Mutating a minibinder against a tetratricopeptide repeat protein

The target is the tetratricopeptide repeat-containing protein from Proteiniborus ethanoligenes.

Target sequence: MLGTGNKSNYMEIIEKKHADIDNGNEDSNKSFMKELKVIDPEGYRLLKSQDKQIKAVQATDEKYAEDKDIDWIINFWEEIWKDGGPKFEGSGWMFRLPDLYIKAKRYDDAIAIVQKIKKTKGSYYLNKANSYITKIEERRAKEATKKIK

Starting binder sequence: GKTIKERRNEMIEEIMKELAKIFGMSLEEFKKRLAELMAKFPNPDQIIGEFMALLEKMGVSEKKIDKTAMAIRLLLSLIKNS

Co-folded model of the target and the binder:
Amino acid sequence: MLGTGNKSNYMEIIEKKHADIDNGNEDSNKSFMKELKVIDPEGYRLLKSQDKQIKAVQATDEKYAEDKDIDWIINFWEEIWKDGGPKFEGSGWMFRLPDLYIKAKRYDDAIAIVQKIKKTKGSYYLNKANSYITKIEERRAKEATKKIK
Amino acid sequence: GKTIKERRNEMIEEIMKELAKIFGMSLEEFKKRLAELMAKFPNPDQIIGEFMALLEKMGVSEKKIDKTAMAIRLLLSLIKNS
């Protein structure tokens, strides 16, 4: 489970605090989400869509672990990237599709998405993206050597 | 009561104060840095990525970087609606 198992969904944090507050305390996080829905409906929908994506990613990873259908999980992540990429920050999700392309030996596709990350996601991901390009080039070269044999 | 705009500005200010604390900056320094990044990058993802890079250099844990990134994304959404 890349990244999703170790990261708090703030909706999960809110749900925990909601349970604590049912024991007699007014829920400040419930009040926050109610307020957000009024003052920034787009931000509210963003946070809700993030929770939905986290659940979908978890379910997809579980199914892939069971049946190893790489084309299916690649298609799932390609749909996420059509919609601008992962809604949760972090290198695990950000580089999941590159990892899948590499495993499928789709090296041109892997390079293309890593270059998109470099261009659109800020400098936090830069060193890891460069490392991915190096890894892809090495694997491509290794595959070319095997063909010549 | 307070207008929606006044309520939004209050939430913006609260989030900025917490972020400034996380970045080890005064509120004024944080506001200046945010304005500079917003002027330089039209895409919120790029702004967030720059702040995440700063936190990484400060030695902040990956879990806290991820949570802080979510708070920055919310802040940018609130500012867009102001």

All structures and binding effects described here are computed, and none has been measured.

1. Problem: What does E56I, which replaces an acid with a branched hydrocarbon in binder helix 3, do to binding? Solution: The mutation is computed to be unfavorable, so the starting sequence remains the working design. Both Glu56 and Ile56 rest against target Tyr124, and the mutant adds a hydrogen bond from binder Glu62 to target Ser91. These contacts do not explain the setback, though a flexible, polar side chain may suit this spot better.

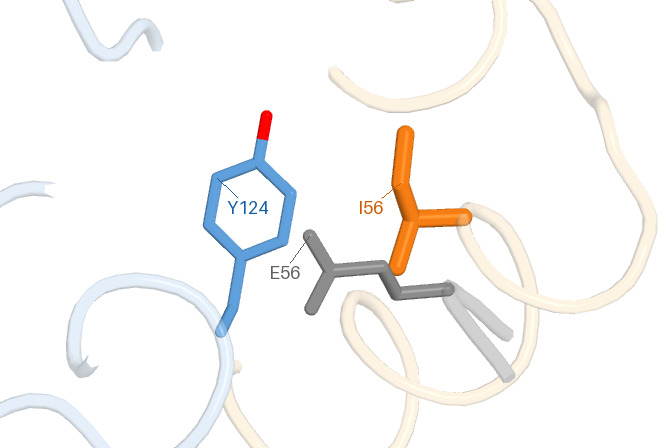
E56I beside target Tyr124, with the old side chain in gray, the new one in orange and the target's residues in blue. These views use one predicted model apiece and draw its polar contacts as dashes; a bond that most other predictions lack is treated as absent in the text.

2. Problem: How does K63R, an exchange of positive side chains in binder helix 4, fare? Solution: Predicted binding is about the same, and Lys63 stays. The lysine only grazes target Asn6, and the arginine finds no lasting partner, so there appears to be little at stake here.

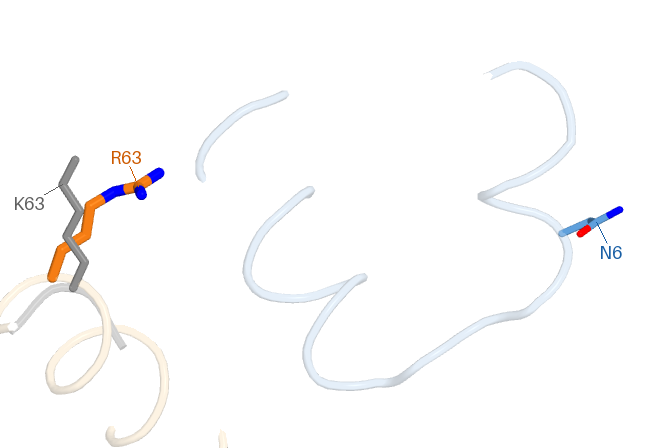
K63R shown with target Asn6.

3. Problem: What happens when M52K puts a positive charge into binder helix 3? Solution: This change is computed to be favorable and enters the working design. Met52 lies against target Glu89 and Tyr124. Lys52 keeps the Tyr124 contact and makes a hydrogen bond to target Tyr125. Lysine probably fits because its carbon chain can cover a ring much as methionine does, while its amine reaches a polar partner near an acidic residue. Elsewhere, binder Lys67 meets target His18, and binder Ile48 leaves target Glu89.

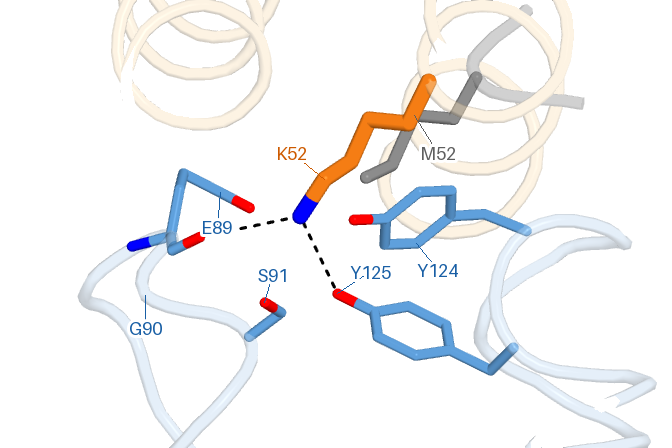
M52K among target Glu89, Gly90, Ser91, Tyr124 and Tyr125.

4. Problem: Q46I trades an amide for a nonpolar side chain in binder helix 3; what is the effect? Solution: The computed effect is favorable, and the working design now carries Q46I along with M52K. Gln46 touches target Thr120 and hydrogen-bonds to the backbone of target Lys119, whereas Ile46 keeps only the Thr120 contact. Binder Asn43 gains a hydrogen bond to the Thr120 backbone, and binder Gly49 loses its backbone bond to target Tyr124. Packing also shifts between binder helix 1 and target Glu35 and Ile39. Isoleucine may sit better against the threonine's methyl group, although the surrounding adjustments could contribute too.

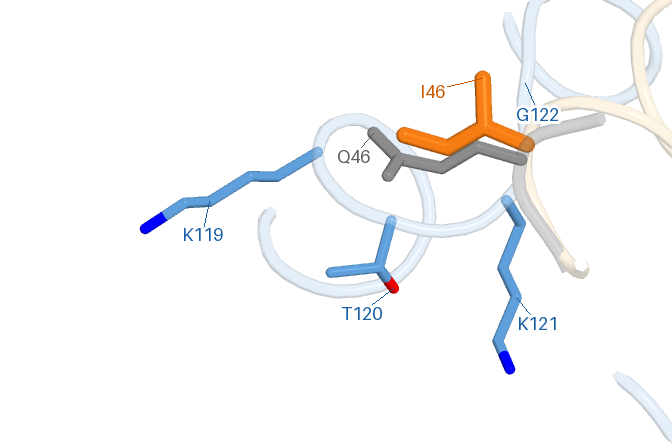
Q46I next to target Lys119, Thr120, Lys121 and Gly122.

5. Problem: What comes of placing an aromatic ring in binder helix 4 with K67F? Solution: The mutant is computed to be neutral and is set aside. Lys67 lies along target Glu15 and His18, and Phe67 reaches target Met11 as well. Binder helix 1 picks up contacts with target Asn9, Tyr10 and Ile39, while binder Leu74 parts from target Leu36. The added packing may be offset by the loss of a positive charge near Glu15.

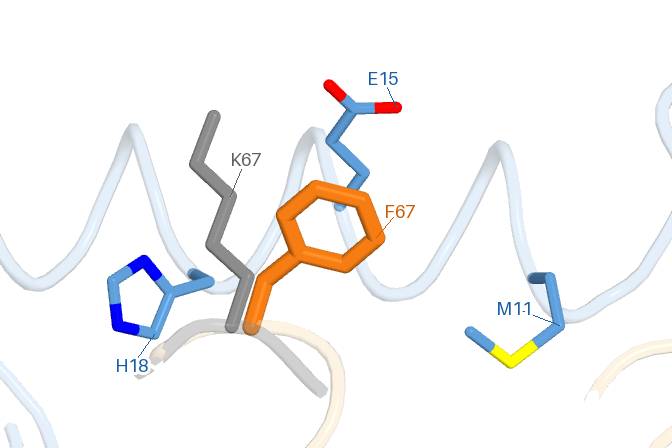
K67F with target Met11, Glu15 and His18.

6. Problem: G49S gives a glycine in binder helix 3 a small polar side chain; how does binding respond? Solution: Serine is computed to be unfavorable, and Gly49 is retained. The glycine only brushes the target stretch from Lys121 to Tyr124. Ser49 presses on Gly122 and hydrogen-bonds to the backbone of Lys121, Ser123 and Tyr124. However, binder Asn43 and Ile46 both lose hold of target Thr120, and binder Met11 leaves target Glu35. Even a small side chain may wedge the backbones apart, at a cost the new bonds do not repay.

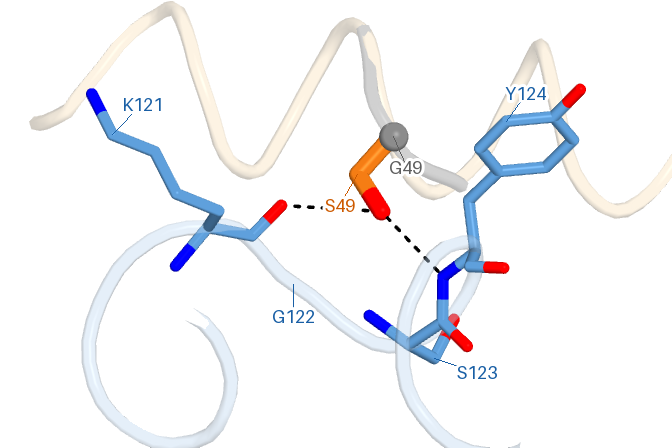
G49S alongside target Lys121, Gly122, Ser123 and Tyr124.

7. Problem: What follows from I22E, which makes a hydrophobic position in binder helix 1 acidic? Solution: The prediction hardly moves, so the working design keeps Ile22. The isoleucine makes only glancing contact with target Met11, and the glutamate has no consistent partner, which suggests a peripheral site. Binder Lys52 and Arg73 lose their salt bridges to target Glu89, perhaps balanced by new binder contacts with target Tyr10 and Ser91.

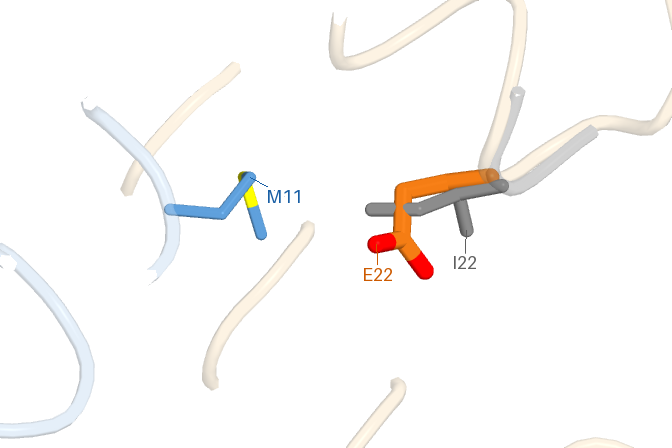
I22E shown with target Met11.

8. Problem: How does K64R, with its broader positive group in binder helix 4, compare with the working design? Solution: The two are computed to be about equal, and the mutation is not adopted. Lys64 forms a salt bridge with target Glu15, whereas Arg64 merely skims target Asn6. Binder Lys52, Asp66 and Arg73 also lose contact with target Glu89. The contacts leave it unclear why these losses cost so little.

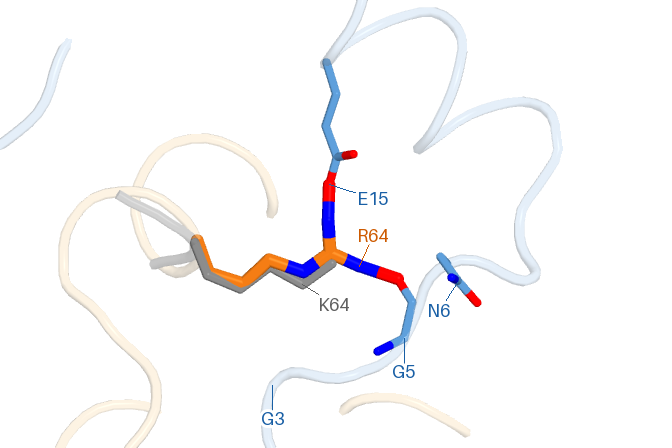
K64R with target Gly3, Gly5, Asn6 and Glu15.

9. Problem: What does the longer, unbranched side chain of I15M do in binder helix 1? Solution: It makes no clear difference to predicted binding, and Ile15 remains. Either residue sits against target Tyr10, whose ring seems to accept both nonpolar shapes. The salt bridges from binder Lys52 and Arg73 to target Glu89 again disappear without an evident penalty.

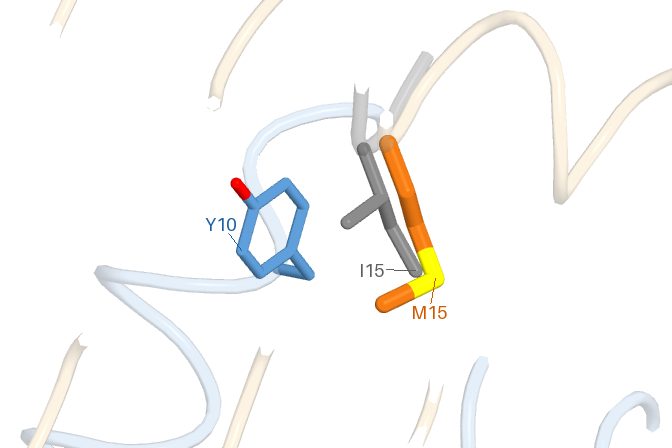
I15M beside target Tyr10.

10. Problem: S77N replaces a hydroxyl with an amide in binder helix 4; what results? Solution: The computed result is neutral, leaving Ser77 in place. Serine hydrogen-bonds to target Asp40, while asparagine gives up that bond and only just reaches target Leu46. Target Ile39 exchanges contact with binder Leu78 for binder Arg7, and binder Met70 meets target Gln50. The lost bond may be dispensable because binder Asn81 also engages Asp40.

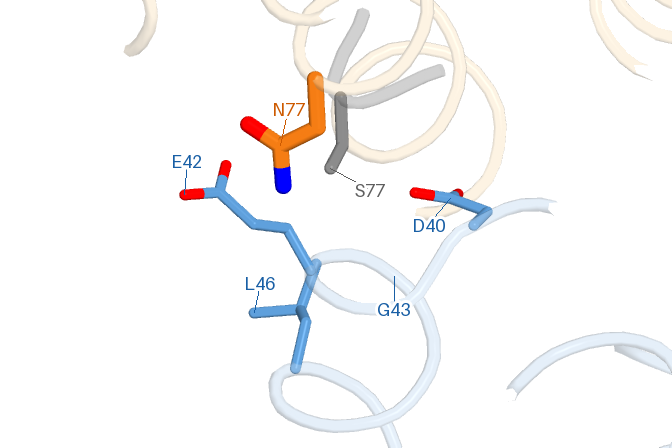
S77N among target Asp40, Glu42, Gly43 and Leu46.

11. Problem: What is the effect of enlarging a nonpolar side chain in binder helix 3 through A53L? Solution: The mutation is computed to be unfavorable and is dropped. Ala53 nestles against target Tyr124, and Leu53 touches target Ser123 as well, with no contact changes elsewhere. A plausible reading is that the methyl group already fills the available room, so leucine crowds a close approach.

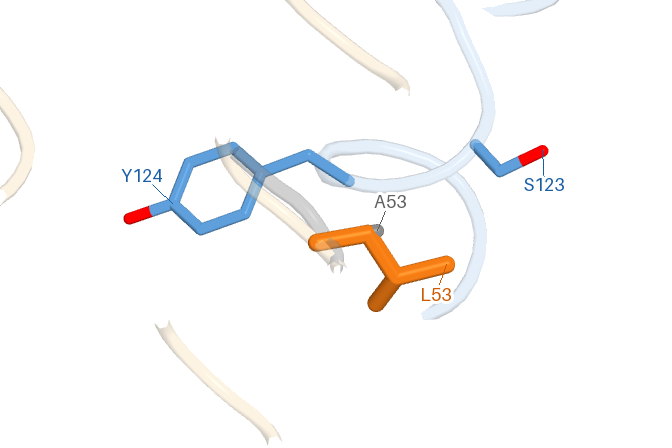
A53L next to target Ser123 and Tyr124.

12. Problem: How does binding respond when D66N removes a negative charge from binder helix 4? Solution: It is predicted to stay level, and Asp66 is kept. The aspartate lies against target Glu89, which the asparagine scarcely reaches. Removing one of two neighboring acids could relieve repulsion, but any such benefit may be small or canceled by the looser contact.

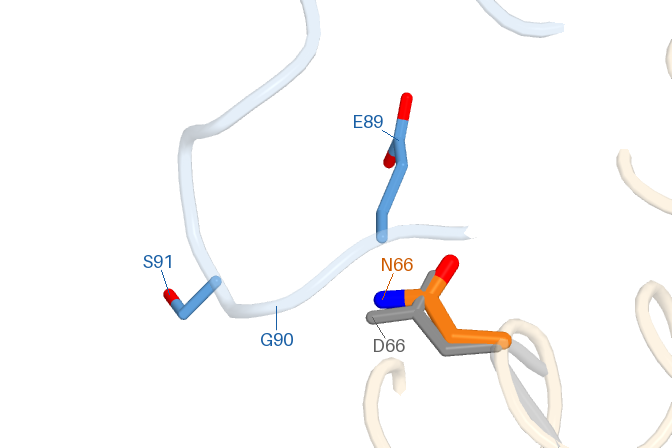
D66N with target Glu89, Gly90 and Ser91.

13. Problem: R8Q puts a shorter, uncharged side chain in binder helix 1; how does this mutant do? Solution: It is computed to be on a par with the working design, which keeps Arg8. Arginine and glutamine each lean on target Ile39 and hydrogen-bond to its backbone, so the role apparently needs no charge. Nearby, binder Arg7 gains contact with Ile39 and binder Met11 loses target Glu35, while binder Ser77 bonds to the backbone of target Gly43.

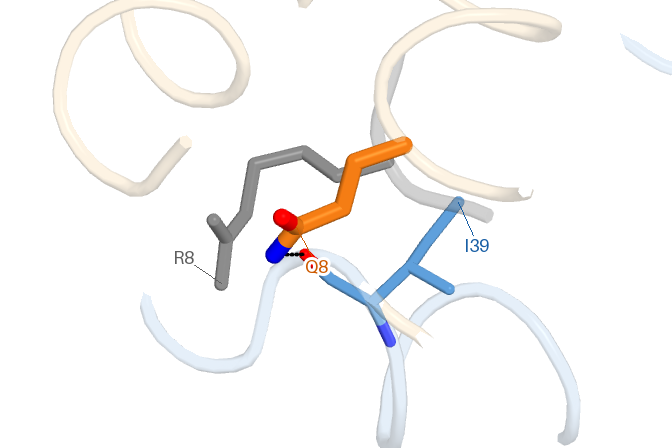
R8Q beside target Ile39.

14. Problem: What happens when S77H brings an imidazole ring into binder helix 4? Solution: Predicted binding is essentially unchanged, and the mutation is not carried forward. His77 preserves serine's hydrogen bond to target Asp40 and also covers target Glu42 and Gly43. Binder Asp45 gains a salt bridge to target Lys87, while binder Met70 loses target Phe88. With serine, asparagine and histidine all comparable, this position seems tolerant of different polar shapes.

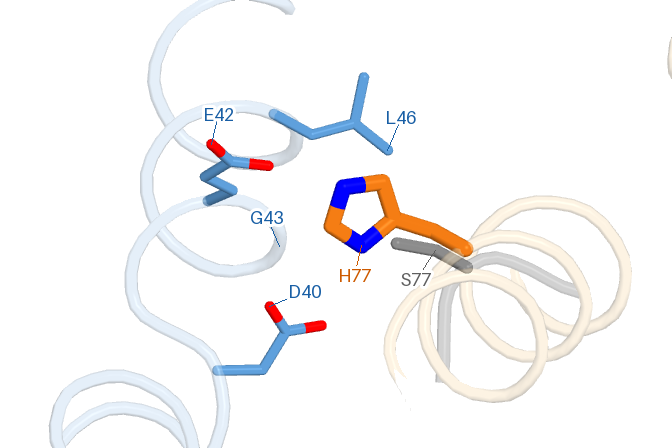
S77H among target Asp40, Glu42, Gly43 and Leu46.

15. Problem: What does D66H, from an acid to a polar ring in binder helix 4, do? Solution: This mutation is computed to be neutral, so Asp66 stays. Histidine touches target Glu89 as aspartate does, and the salt bridge from binder Arg73 to Glu89 lapses. Together with D66N, this suggests that the negative charge at position 66 matters little.

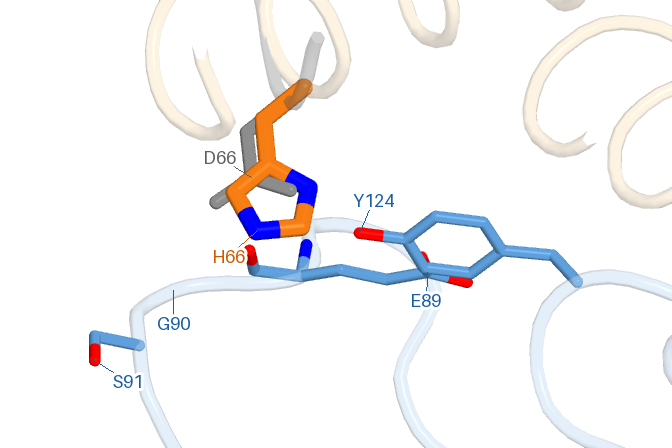
D66H with target Glu89, Gly90, Ser91 and Tyr124.

16. Problem: L78I moves a side-chain branch in binder helix 4; what is the outcome? Solution: No appreciable change is computed, and Leu78 is retained. Leucine contacts target Ile39 and Asp40. Isoleucine contacts target Leu36 and Asp40, with a hydrogen bond from its own backbone to the latter, and binder Glu62 gains a bond to target Ser91. Swapping one hydrophobic neighbor for another looks like an even trade.

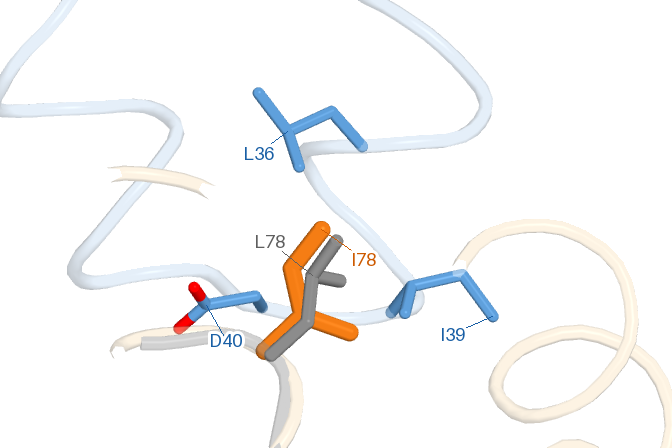
L78I next to target Leu36, Ile39 and Asp40.

The best design overall carries M52K and Q46I. It is computed to be far more favorable than the start, and its interface is predicted with confidence.

Final binder sequence: GKTIKERRNEMIEEIMKELAKIFGMSLEEFKKRLAELMAKFPNPDIIIGEFKALLEKMGVSEKKIDKTAMAIRLLLSLIKNS

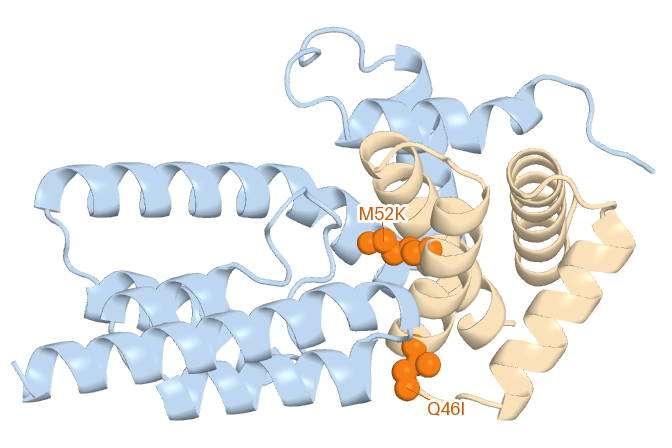
The whole final complex, with the target in pale blue, the binder in pale orange and the side chains changed by Q46I and M52K as orange spheres.

What does this target want from a binder? The predictions are most sensitive where binder helix 3 meets target residues Lys119 to Tyr125. They favor isoleucine over glutamine at binder position 46, against target Thr120. At position 52 they favor lysine, which in the final model lies on target Tyr124, hydrogen-bonds to Tyr125 and pairs with Glu89. They also favor keeping binder Gly49 and Ala53 small and Glu56 polar, though each preference rests on a single substitution.

The rest of the modelled interface is carried largely by helices 1 and 4. Nonpolar binder residues Ile4, Met11, Ile15, Met70, Leu74 and Leu78 cover a target surface that includes Tyr10, Ile14, Phe32, Leu36, Ile39 and Phe88. Around them, binder Arg7, Lys64, Arg73 and Asn81 offer positive or hydrogen-bonding groups to target Glu35, Glu15, Glu89 and Asp40, respectively. Every mutation tried in these helices is computed to be neutral, but many of their contact positions are untested. The predictions favor preserving the close fit of helix 3 and avoiding extra bulk at positions 49 and 53, even when that bulk brings new contacts.